# Mutational analysis of a minibinder against dUTP diphosphatase

The target was dUTP diphosphatase from Eubacteriales.

Target sequence: MNLERLYEFQKKLDVEIKDKLTDNEKSLLPKKLLAFQAKIGELATETQCFKFWLPKKSPVKRRVLEKYIECLYLVLSIGVEKNYTEIEFALKEVEYNLTEQFLNLYIDMNDFMVYSSKDSYITLMEDLLSLSVTLGFSEDDIIENSKEFYSA

Starting binder sequence: MKDLEPFLGNPDLAEVVAMAVIGGLRSPNPSAVFGEVEVYIEDRFPSDEELEEQASAALRAARRYVRAQRWKALQ

In silico complex, binder last:
């Protein structure tokens, strides 16, 4: 999957955000990493995947997509900050169930926090993109709804 | 296993897969093994950008394989 256009939009947005910050903020990476960890939890909650103590309830697909785009926004922004932006990502179905996919994303984030390498970033983004397949979103769903996010 | 097969025909990539899978399944900290293999790839294939990218893709596939096996072990 080629995300080149989304990275272009993200670069512009990140410049606007930095222009509004005080000079005390040299790097936003720790805040982006913490925000991503929080947003993944919100997305998992919207999917209902771990709520074994409640009656089964179908997720609201539009709300799940909105939370997914918020997660994607942060990984795009991390990529811009690290200059990991000219990458073609593999989009694969995975053998993990949904709960395991969420747990793997936390592992991927921890690996990125420790190593900050291009490979650890690619792993994180590819696992996030594979999650979209599990959630039933097409590439068009992701790209078109992401563009709306940036135009707001 | 099928995700690993594209890499097993090349001895250099098969070595990366073997290091990551064997080390990752035996280690209490598979992420540290994968970090070490990443460094090995950088040292082993300098000046061959295409082979280095293929080796990195092989490592990512091996990482996913190891994680899948560990989830199966919890069942």
């Amino acid at each position: 999957m080629n995300l080149e256009r989304l990275y272009e939009f993200q670069k512009k947005l990140d410049v606007e955000i930095k222009d509004k910050l005080t000079d005390n903020e040299k790097s936003l990476l720790p805040k982006k990493l913490l925000a991503f960890q929080a947003k993944i939890g919100e997305l998992a909650t919207e999917t209902q995947c771990f709520k074994f103590w409640l009656p089964k309830k179908s997720p609201v697909k539009r709300r799940v997509l909105e939370k997914y785009i918020e997660c994607l926004y942060l990984v795009l922004s991390i990529g811009v900050e690290k200059n990991y932006t000219e990458i073609e990502f593999a989009l694969k179905e995975v053998e993990y169930n949904l709960t395991e996919q969420f747990l793997n994303l936390y592992i991927d984030m921890n690996d990125f926090m420790v190593y900050s390498s291009k490979d650890s970033y690619i792993t994180l983004m590819e696992d996030l993109l594979s999650l979209s397949v599990t959630l039933g979103f097409s590439e068009d769903d992701i790209i078109e709804n992401s563009k709306e996010f940036y135009s707001a | 296993m099928k995700d690993l097969e594209p890499f097993l025909g090349n001895p250099d990539l098969a070595e990366v897969v073997a290091m990551a899978v064997i080390g990752g399944l035996r280690s209490p900290n598979p992420s540290a093994v994968f970090g070490e293999v990443e460094v090995y790839i950088e040292d082993r294939f300098p000046s061959d950008e295409e082979l280095e990218e293929q080796a990195s893709a092989a490592l990512r596939a091996a990482r996913r394989y190891v994680r899948a096996q560990r989830w199966k072990a919890l069942q």

All structures, and every gain, loss or preservation of binding, were computed rather than measured.

## 1. A32V and R67Y

Adding A32V and R67Y to the binder was predicted to make binding far weaker. R67, on helix 3, had formed salt bridges with target D108, D111 and D127 and rested against Y96 and I107, whereas A32, on helix 2, only grazed target Y115. The mutant could not be placed reliably on the target. Lost charge at position 67 was a plausible cause, although neither mutation was tested alone.

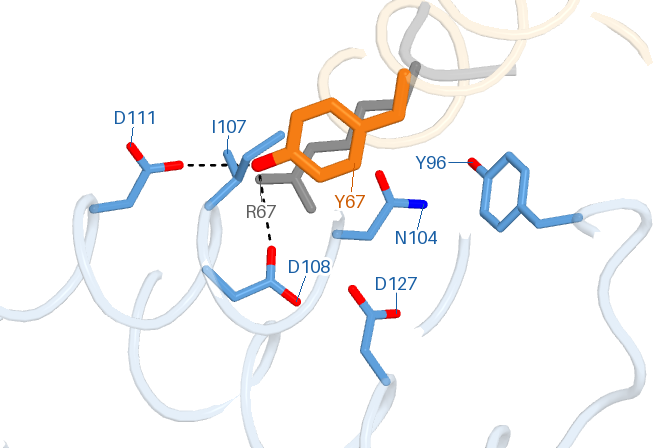
R67Y beside target Y96, D108, D111 and D127, with the old side chain gray, the new one orange and target residues blue. Each close-up shows one of several predicted models, with close polar atoms joined by dashes; only those that persist from model to model count as bonds in the text.

## 2. R67S

The R67S mutant was expected to associate less readily than the working design, still the starting sequence. Its binding mode was uncertain. Serine is short and neutral, so it probably could neither pair with the target aspartates nor reach target Y96 and I107.

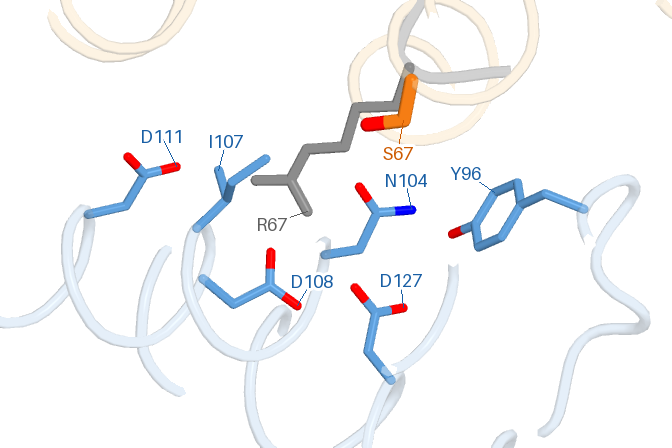
R67S with target Y96, I107, D108, D111 and D127.

## 3. R60Y

R60Y appeared to impair modelled binding severely. On binder helix 3, R60 had paired with target D119 and E126 and lain against I122. No dependable complex emerged with tyrosine, suggesting that a neutral aromatic ring was a poor substitute for a flexible cation between these carboxylates.

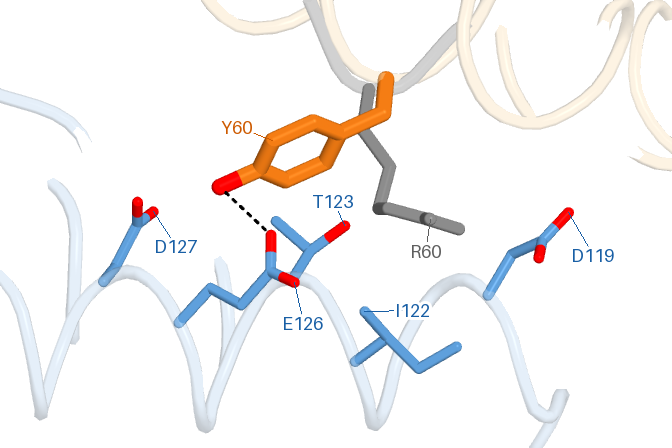
R60Y with target D119, I122 and E126.

## 4. R64I and R67H

With R64I and R67H, the binder was predicted to be a much looser partner. R64, also on helix 3, had made salt bridges with target E126 and D127, adjoining the acidic patch held by R67. The mutant had no well-defined placement. Isoleucine is nonpolar and histidine mostly neutral, so the pair probably left this surface short of countercharge.

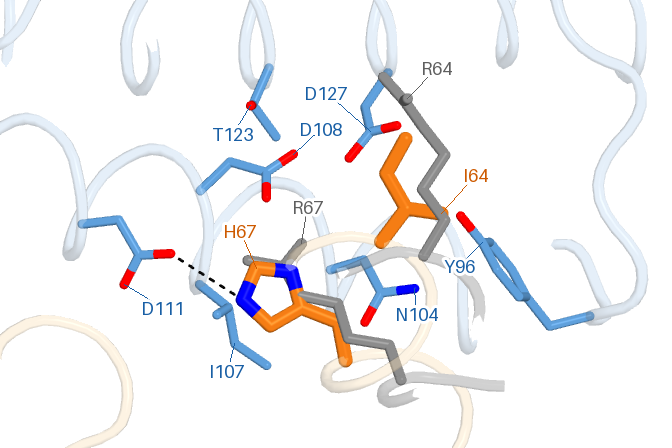
R64I and R67H with target Y96, D108, D111 and D127.

## 5. R60S and R64Y

Introducing R60S and R64Y was expected to weaken binding. The mutations removed the arginines that had paired with target D119, E126 and D127, and the new contacts could not be assigned with confidence. Reduced charge complementarity was again a likely explanation, but each mutation's share was unresolved.

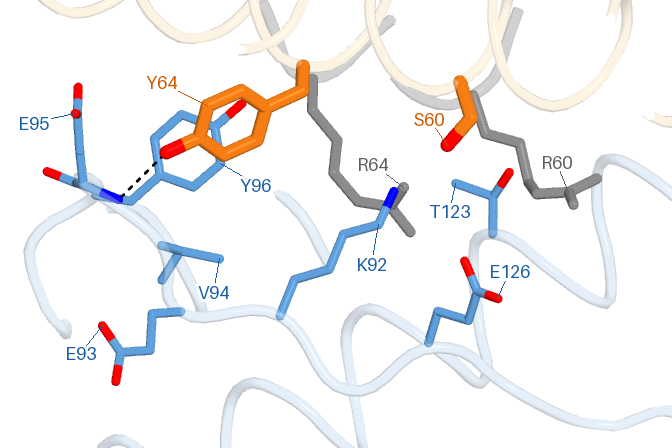
R60S and R64Y with target E95, Y96, T123 and E126.

## 6. R64A

The R64A mutant was predicted to associate about as readily as the working design and was not retained. Alanine kept the backbone hydrogen bond to target Y96 but gave up the salt bridges to E126 and D127. Neighboring binder R63 exchanged its salt bridge with target D111 for a hydrogen bond to T123. The charge at position 64 therefore seemed dispensable, despite its acidic surroundings.

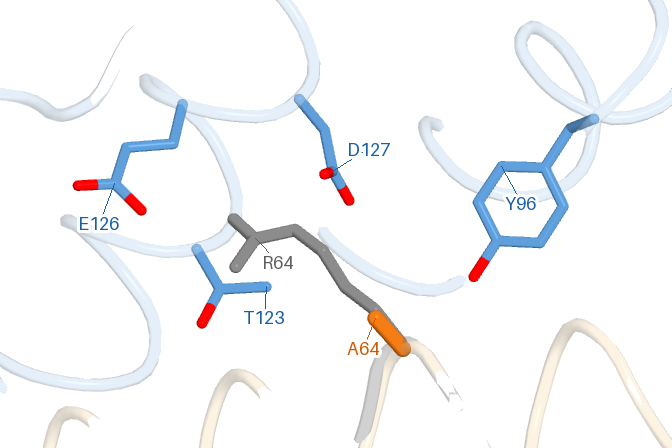
R64A with target Y96, T123, E126 and D127.

## 7. S56Y

S56Y appeared to have essentially no effect on computed binding and was set aside. The serine, on helix 3, had only brushed target D119, while tyrosine settled against it. Binder R63 switched partners as in the preceding mutant. An aromatic ring against a carboxylate probably offered little net benefit.

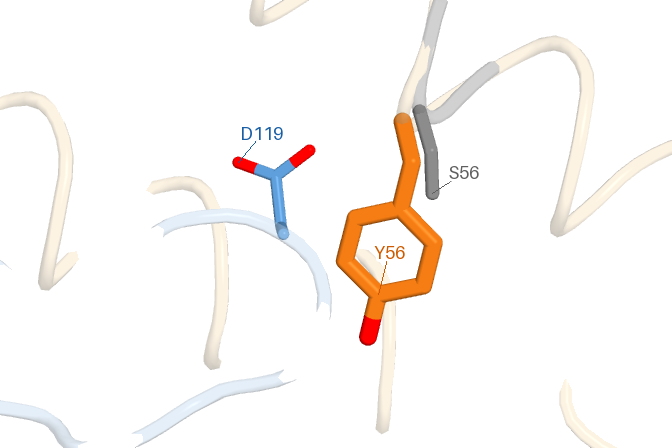
S56Y with target D119.

## 8. R64H

R64H made the binder a tighter predicted partner, and this mutant became the working design. Histidine preserved the backbone hydrogen bond to target Y96 and replaced the arginine's salt bridges with hydrogen bonds to Y96 and D127, while also packing against Y96.

Binder R63 again shifted from target D111 to T123, but it had done so in the neutral R64A and S56Y mutants too. The gain was therefore more plausibly due to the imidazole ring, which suits a site with both aromatic and acidic neighbors.

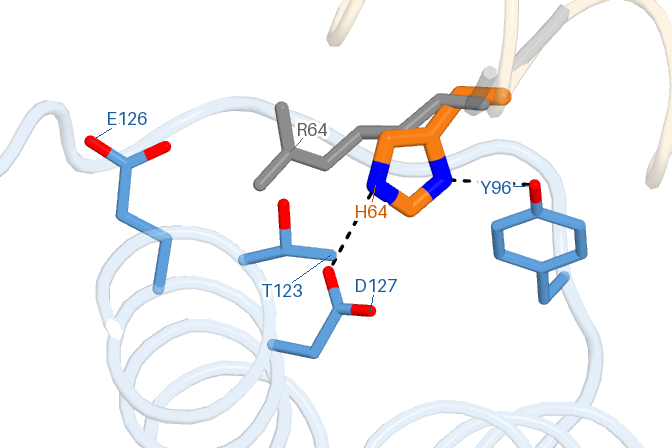
R64H with target Y96, T123, E126 and D127.

## 9. W71N

Adding W71N was predicted to make binding far weaker. Near the end of binder helix 3, W71 had covered target Y96, E100 and L103 and hydrogen-bonded to N104. With asparagine, no reliable complex was obtained. The small amide can form hydrogen bonds but lacks the indole's broad nonpolar face, which this patch probably required.

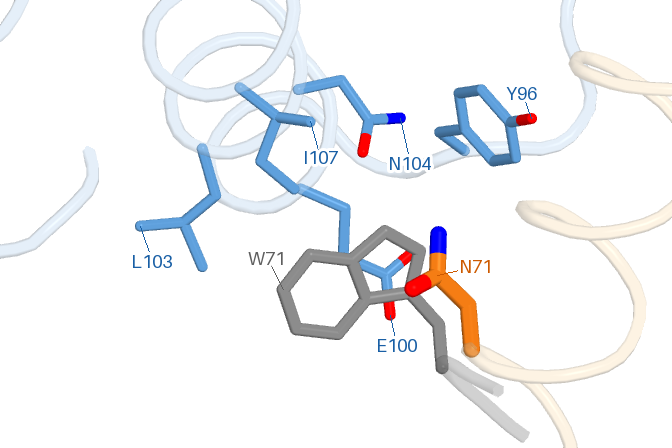
W71N with target Y96, E100, L103 and N104.

## 10. G35H and A68Q

The mutant carrying G35H and A68Q was expected to associate more readily than the working design, and both mutations were kept. On helix 2, H35 packed against target Y115, which glycine had scarcely reached. On helix 3, Q68 likewise turned a marginal contact with target Y96 into packing. Fuller coverage of these tyrosines apparently outweighed the loss of binder S31's backbone hydrogen bond to target Y115, though neither mutation could be credited alone.

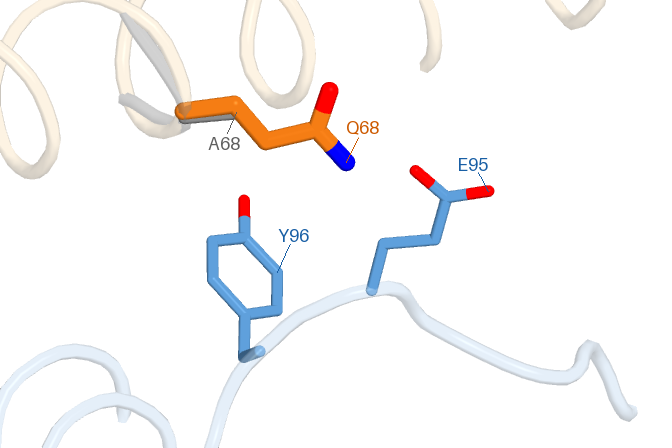
A68Q with target E95 and Y96.

## 11. R60P

R60P appeared to impair modelled binding severely. Proline maintained none of the arginine's contacts with target D119, I122 and E126. Binder E38 and H64 also lost hydrogen bonds to target S117 and D127, respectively, and binder R67 no longer lay against target I107. Because proline lacks a backbone amide hydrogen, distortion of helix 3 may have spread the damage.

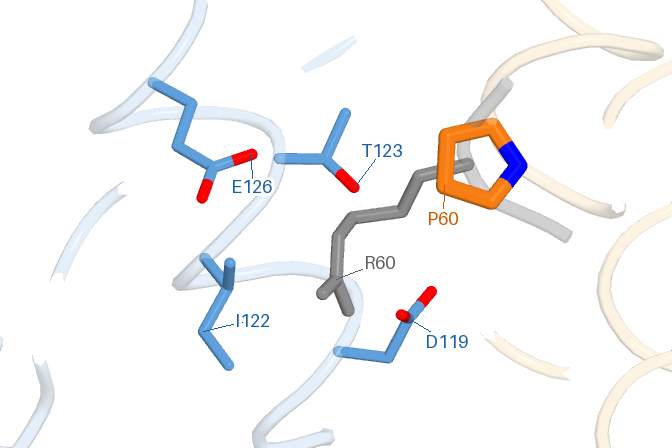
R60P with target D119, I122, T123 and E126.

## 12. Q54R and S56G

With Q54R and S56G, the binder was predicted to be a tighter partner, and both helix 3 mutations entered the working design. Position 54 made no persistent target contact before or after, and position 56 remained at the fringe of target D119. Binder E38 gained a hydrogen bond to the backbone of target D119. An indirect adjustment was possible, but the mutated residues' own contacts did not explain the gain.

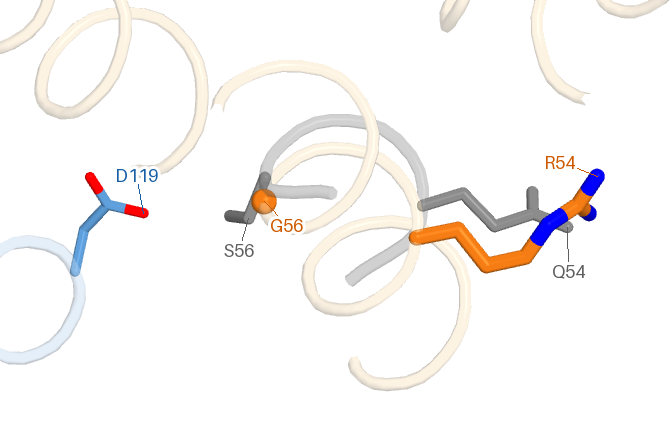
Q54R and S56G with target D119.

## 13. S31K and E38H

Introducing S31K and E38H into helix 2 was expected to weaken binding greatly. K31 replaced serine's hydrogen bond to target D111 with a salt bridge and lay against D111 and Y115. H38 still touched target D119 but lacked the glutamate's hydrogen bonds to S117 and the D119 backbone. Binder R63 and R67 also lost packing against target T123 and Y96, respectively. The charges looked better matched, yet lost hydrogen bonds or crowding by lysine apparently mattered more.

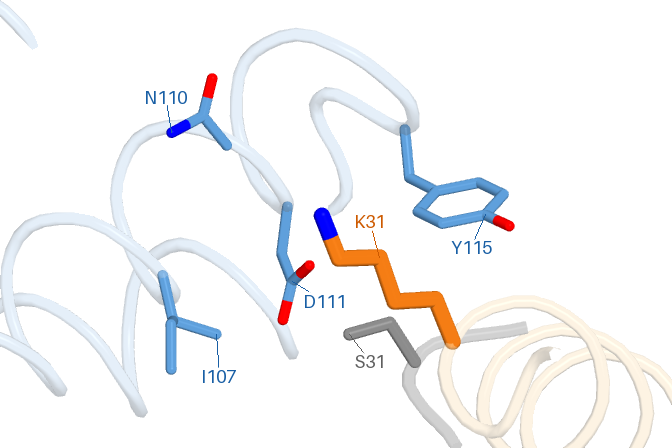
S31K with target I107, N110, D111 and Y115.

## 14. H35G and G56S

The mutant with the reversions H35G and G56S was predicted to associate far less readily than the working design. Glycine surrendered most of the contact with target Y115, while position 56 still only skimmed target D119. Binder E38 lost its hydrogen bond to the D119 backbone, although binder R60 gained packing on that residue. The result supported keeping H35 and G56 without separating their contributions.

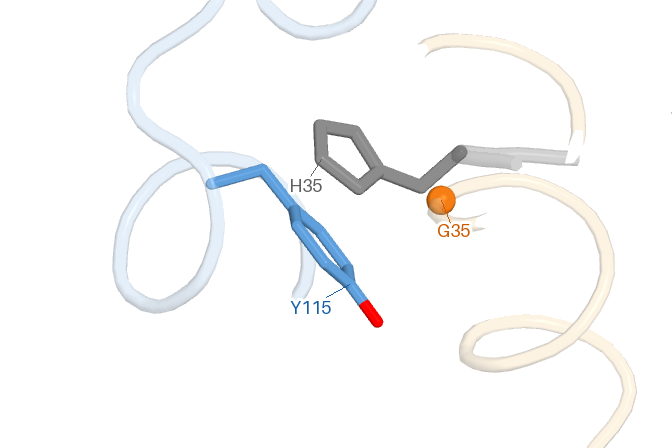
H35G with target Y115.

## 15. H35I and R67N

H35I and R67N together appeared to impair computed binding severely. Isoleucine maintained packing against target Y115. N67, however, merely grazed target N104, forfeiting the salt bridges to D108, D111 and D127 and the packing against Y96 and I107. New packing by binder R60, Q68 and W71 did not compensate. Given the R67S result, loss of the arginine was the likelier cause, though H35I may have contributed.

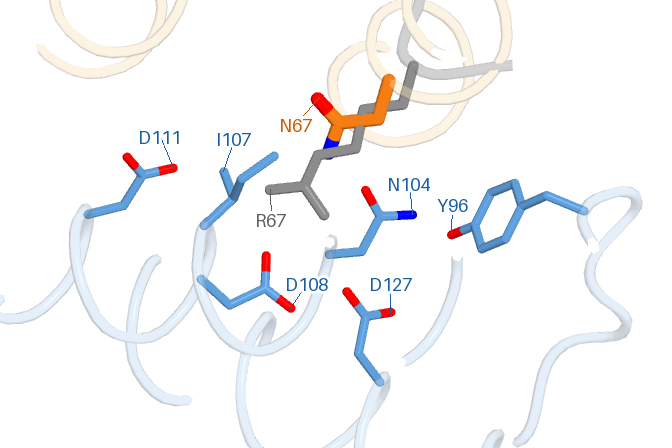
R67N with target Y96, N104, D108, D111 and D127.

## 16. H35G and Q68A

H35G and Q68A made the binder a much looser predicted partner. Packing against target Y115 and Y96 dwindled to glancing contacts, with no changes elsewhere. This mirrored the gain in mutant 10 and reinforced the inference that the larger side chains, taken as a pair, usefully covered the tyrosines.

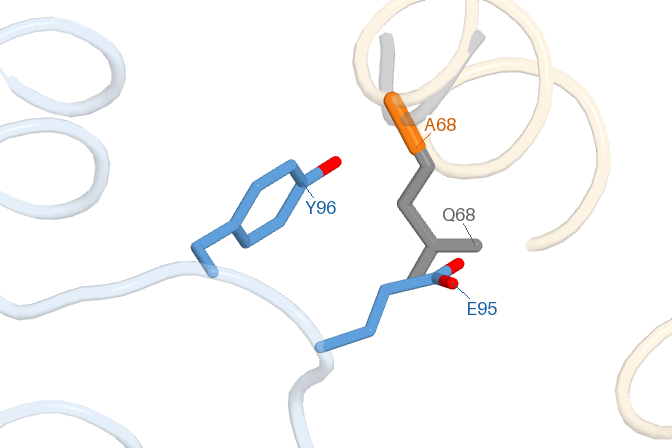
Q68A with target E95 and Y96.

## 17. R60M

Adding R60M was predicted to make binding weaker. Methionine lay against target I122 and T123 but could not reproduce the salt bridges to D119 and E126. Binder Q75 also lost a hydrogen bond to target E100. As with tyrosine and proline here, the result suggested a need for positive charge, which even a long, flexible nonpolar chain could not replace.

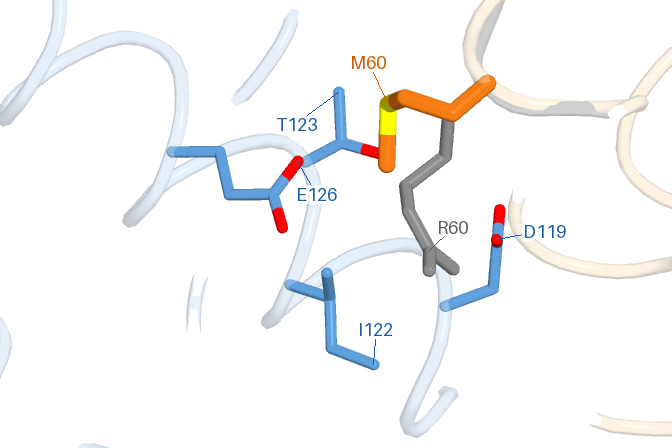
R60M with target D119, I122, T123 and E126.

## 18. F7Y

The F7Y mutant was expected to associate about as readily as the working design and was not adopted. F7, in a binder loop, had no lasting target contact, and tyrosine only just reached target K92. The added hydroxyl was probably too peripheral to matter.

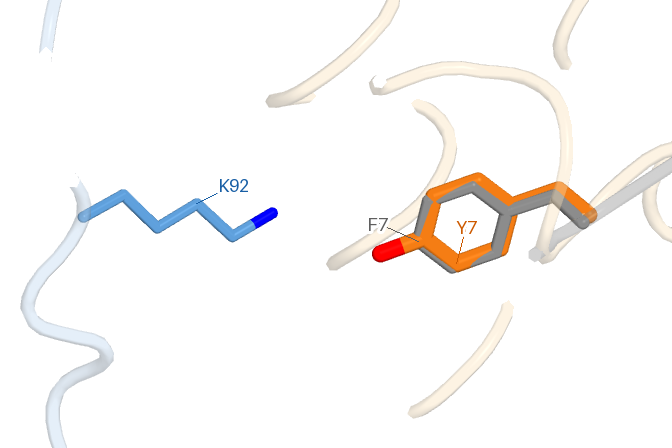
F7Y with target K92.

## 19. E38I and R67K

E38I and R67K appeared to impair modelled binding greatly. I38 stayed against target D119 but lost the hydrogen bonds to S117 and the D119 backbone. K67 kept salt bridges to target D108 and D127, but neither the bridge to D111 nor the packing against Y96 and I107. Binder H64 traded its hydrogen bonds to target Y96 for contacts with K92 and E93. Lysine may have been an incomplete substitute for the broader guanidinium group, but its effect was inseparable from that of E38I.

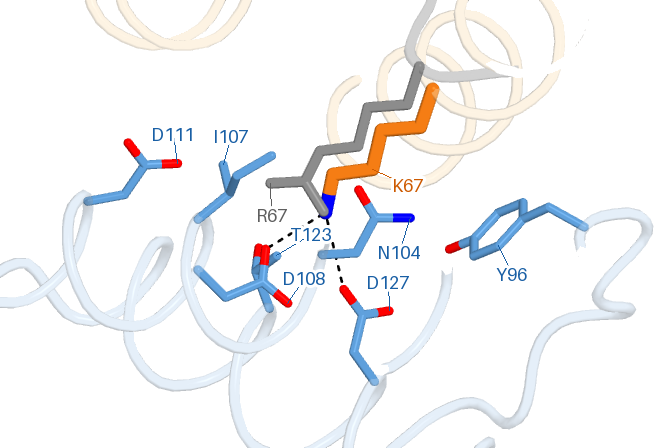
R67K with target Y96, I107, D108, D111 and D127.

## Final design and target preferences

The best design was mutant 12, which carried G35H, Q54R, S56G, R64H and A68Q. It was predicted to bind far better than the starting sequence, and its interface was modelled with confidence.

Final binder sequence: MKDLEPFLGNPDLAEVVAMAVIGGLRSPNPSAVFHEVEVYIEDRFPSDEELEERAGAALRAARHYVRQQRWKALQ

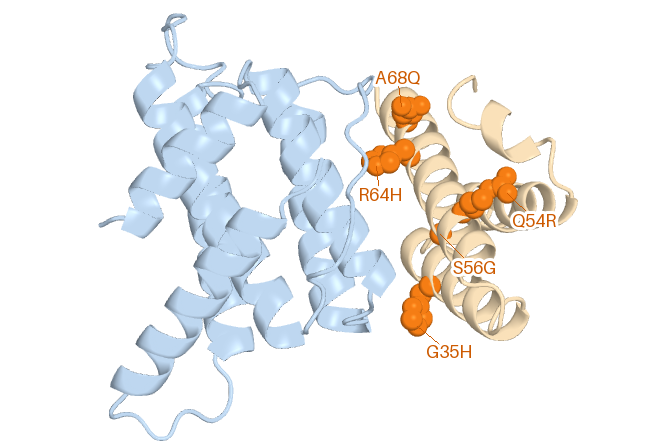
The final complex, with the target pale blue, the binder pale orange and side chains that differ from the start as orange spheres.

The predictions favored a binder that met the target's acidic helices with arginines at positions 60 and 67, each combining salt bridges with packing. Binder R63 also paired with target D119 but was never mutated. Around target Y96, they favored a large aromatic residue, tryptophan, at position 71 and a hydrogen-bonding ring, histidine, at position 64.

Other preferences rested on paired mutations. Binder H35 and Q68 were favored together, covering target Y115 and Y96, as were binder R54 and G56, for less evident reasons. On helix 2, the hydrogen-bonding S31 and E38 were preferred to lysine and histidine, even though E38 lay near a like charge.

The predictions argued against neutral replacements at positions 60 and 67, proline in the contact region of helix 3, a small polar residue at 71, and trimming 35 and 68 together. Tyrosine at 7 or 56 brought no benefit. Overall, they favored positive charge at specific sites, supported by hydrogen bonds and close packing against the target's tyrosines.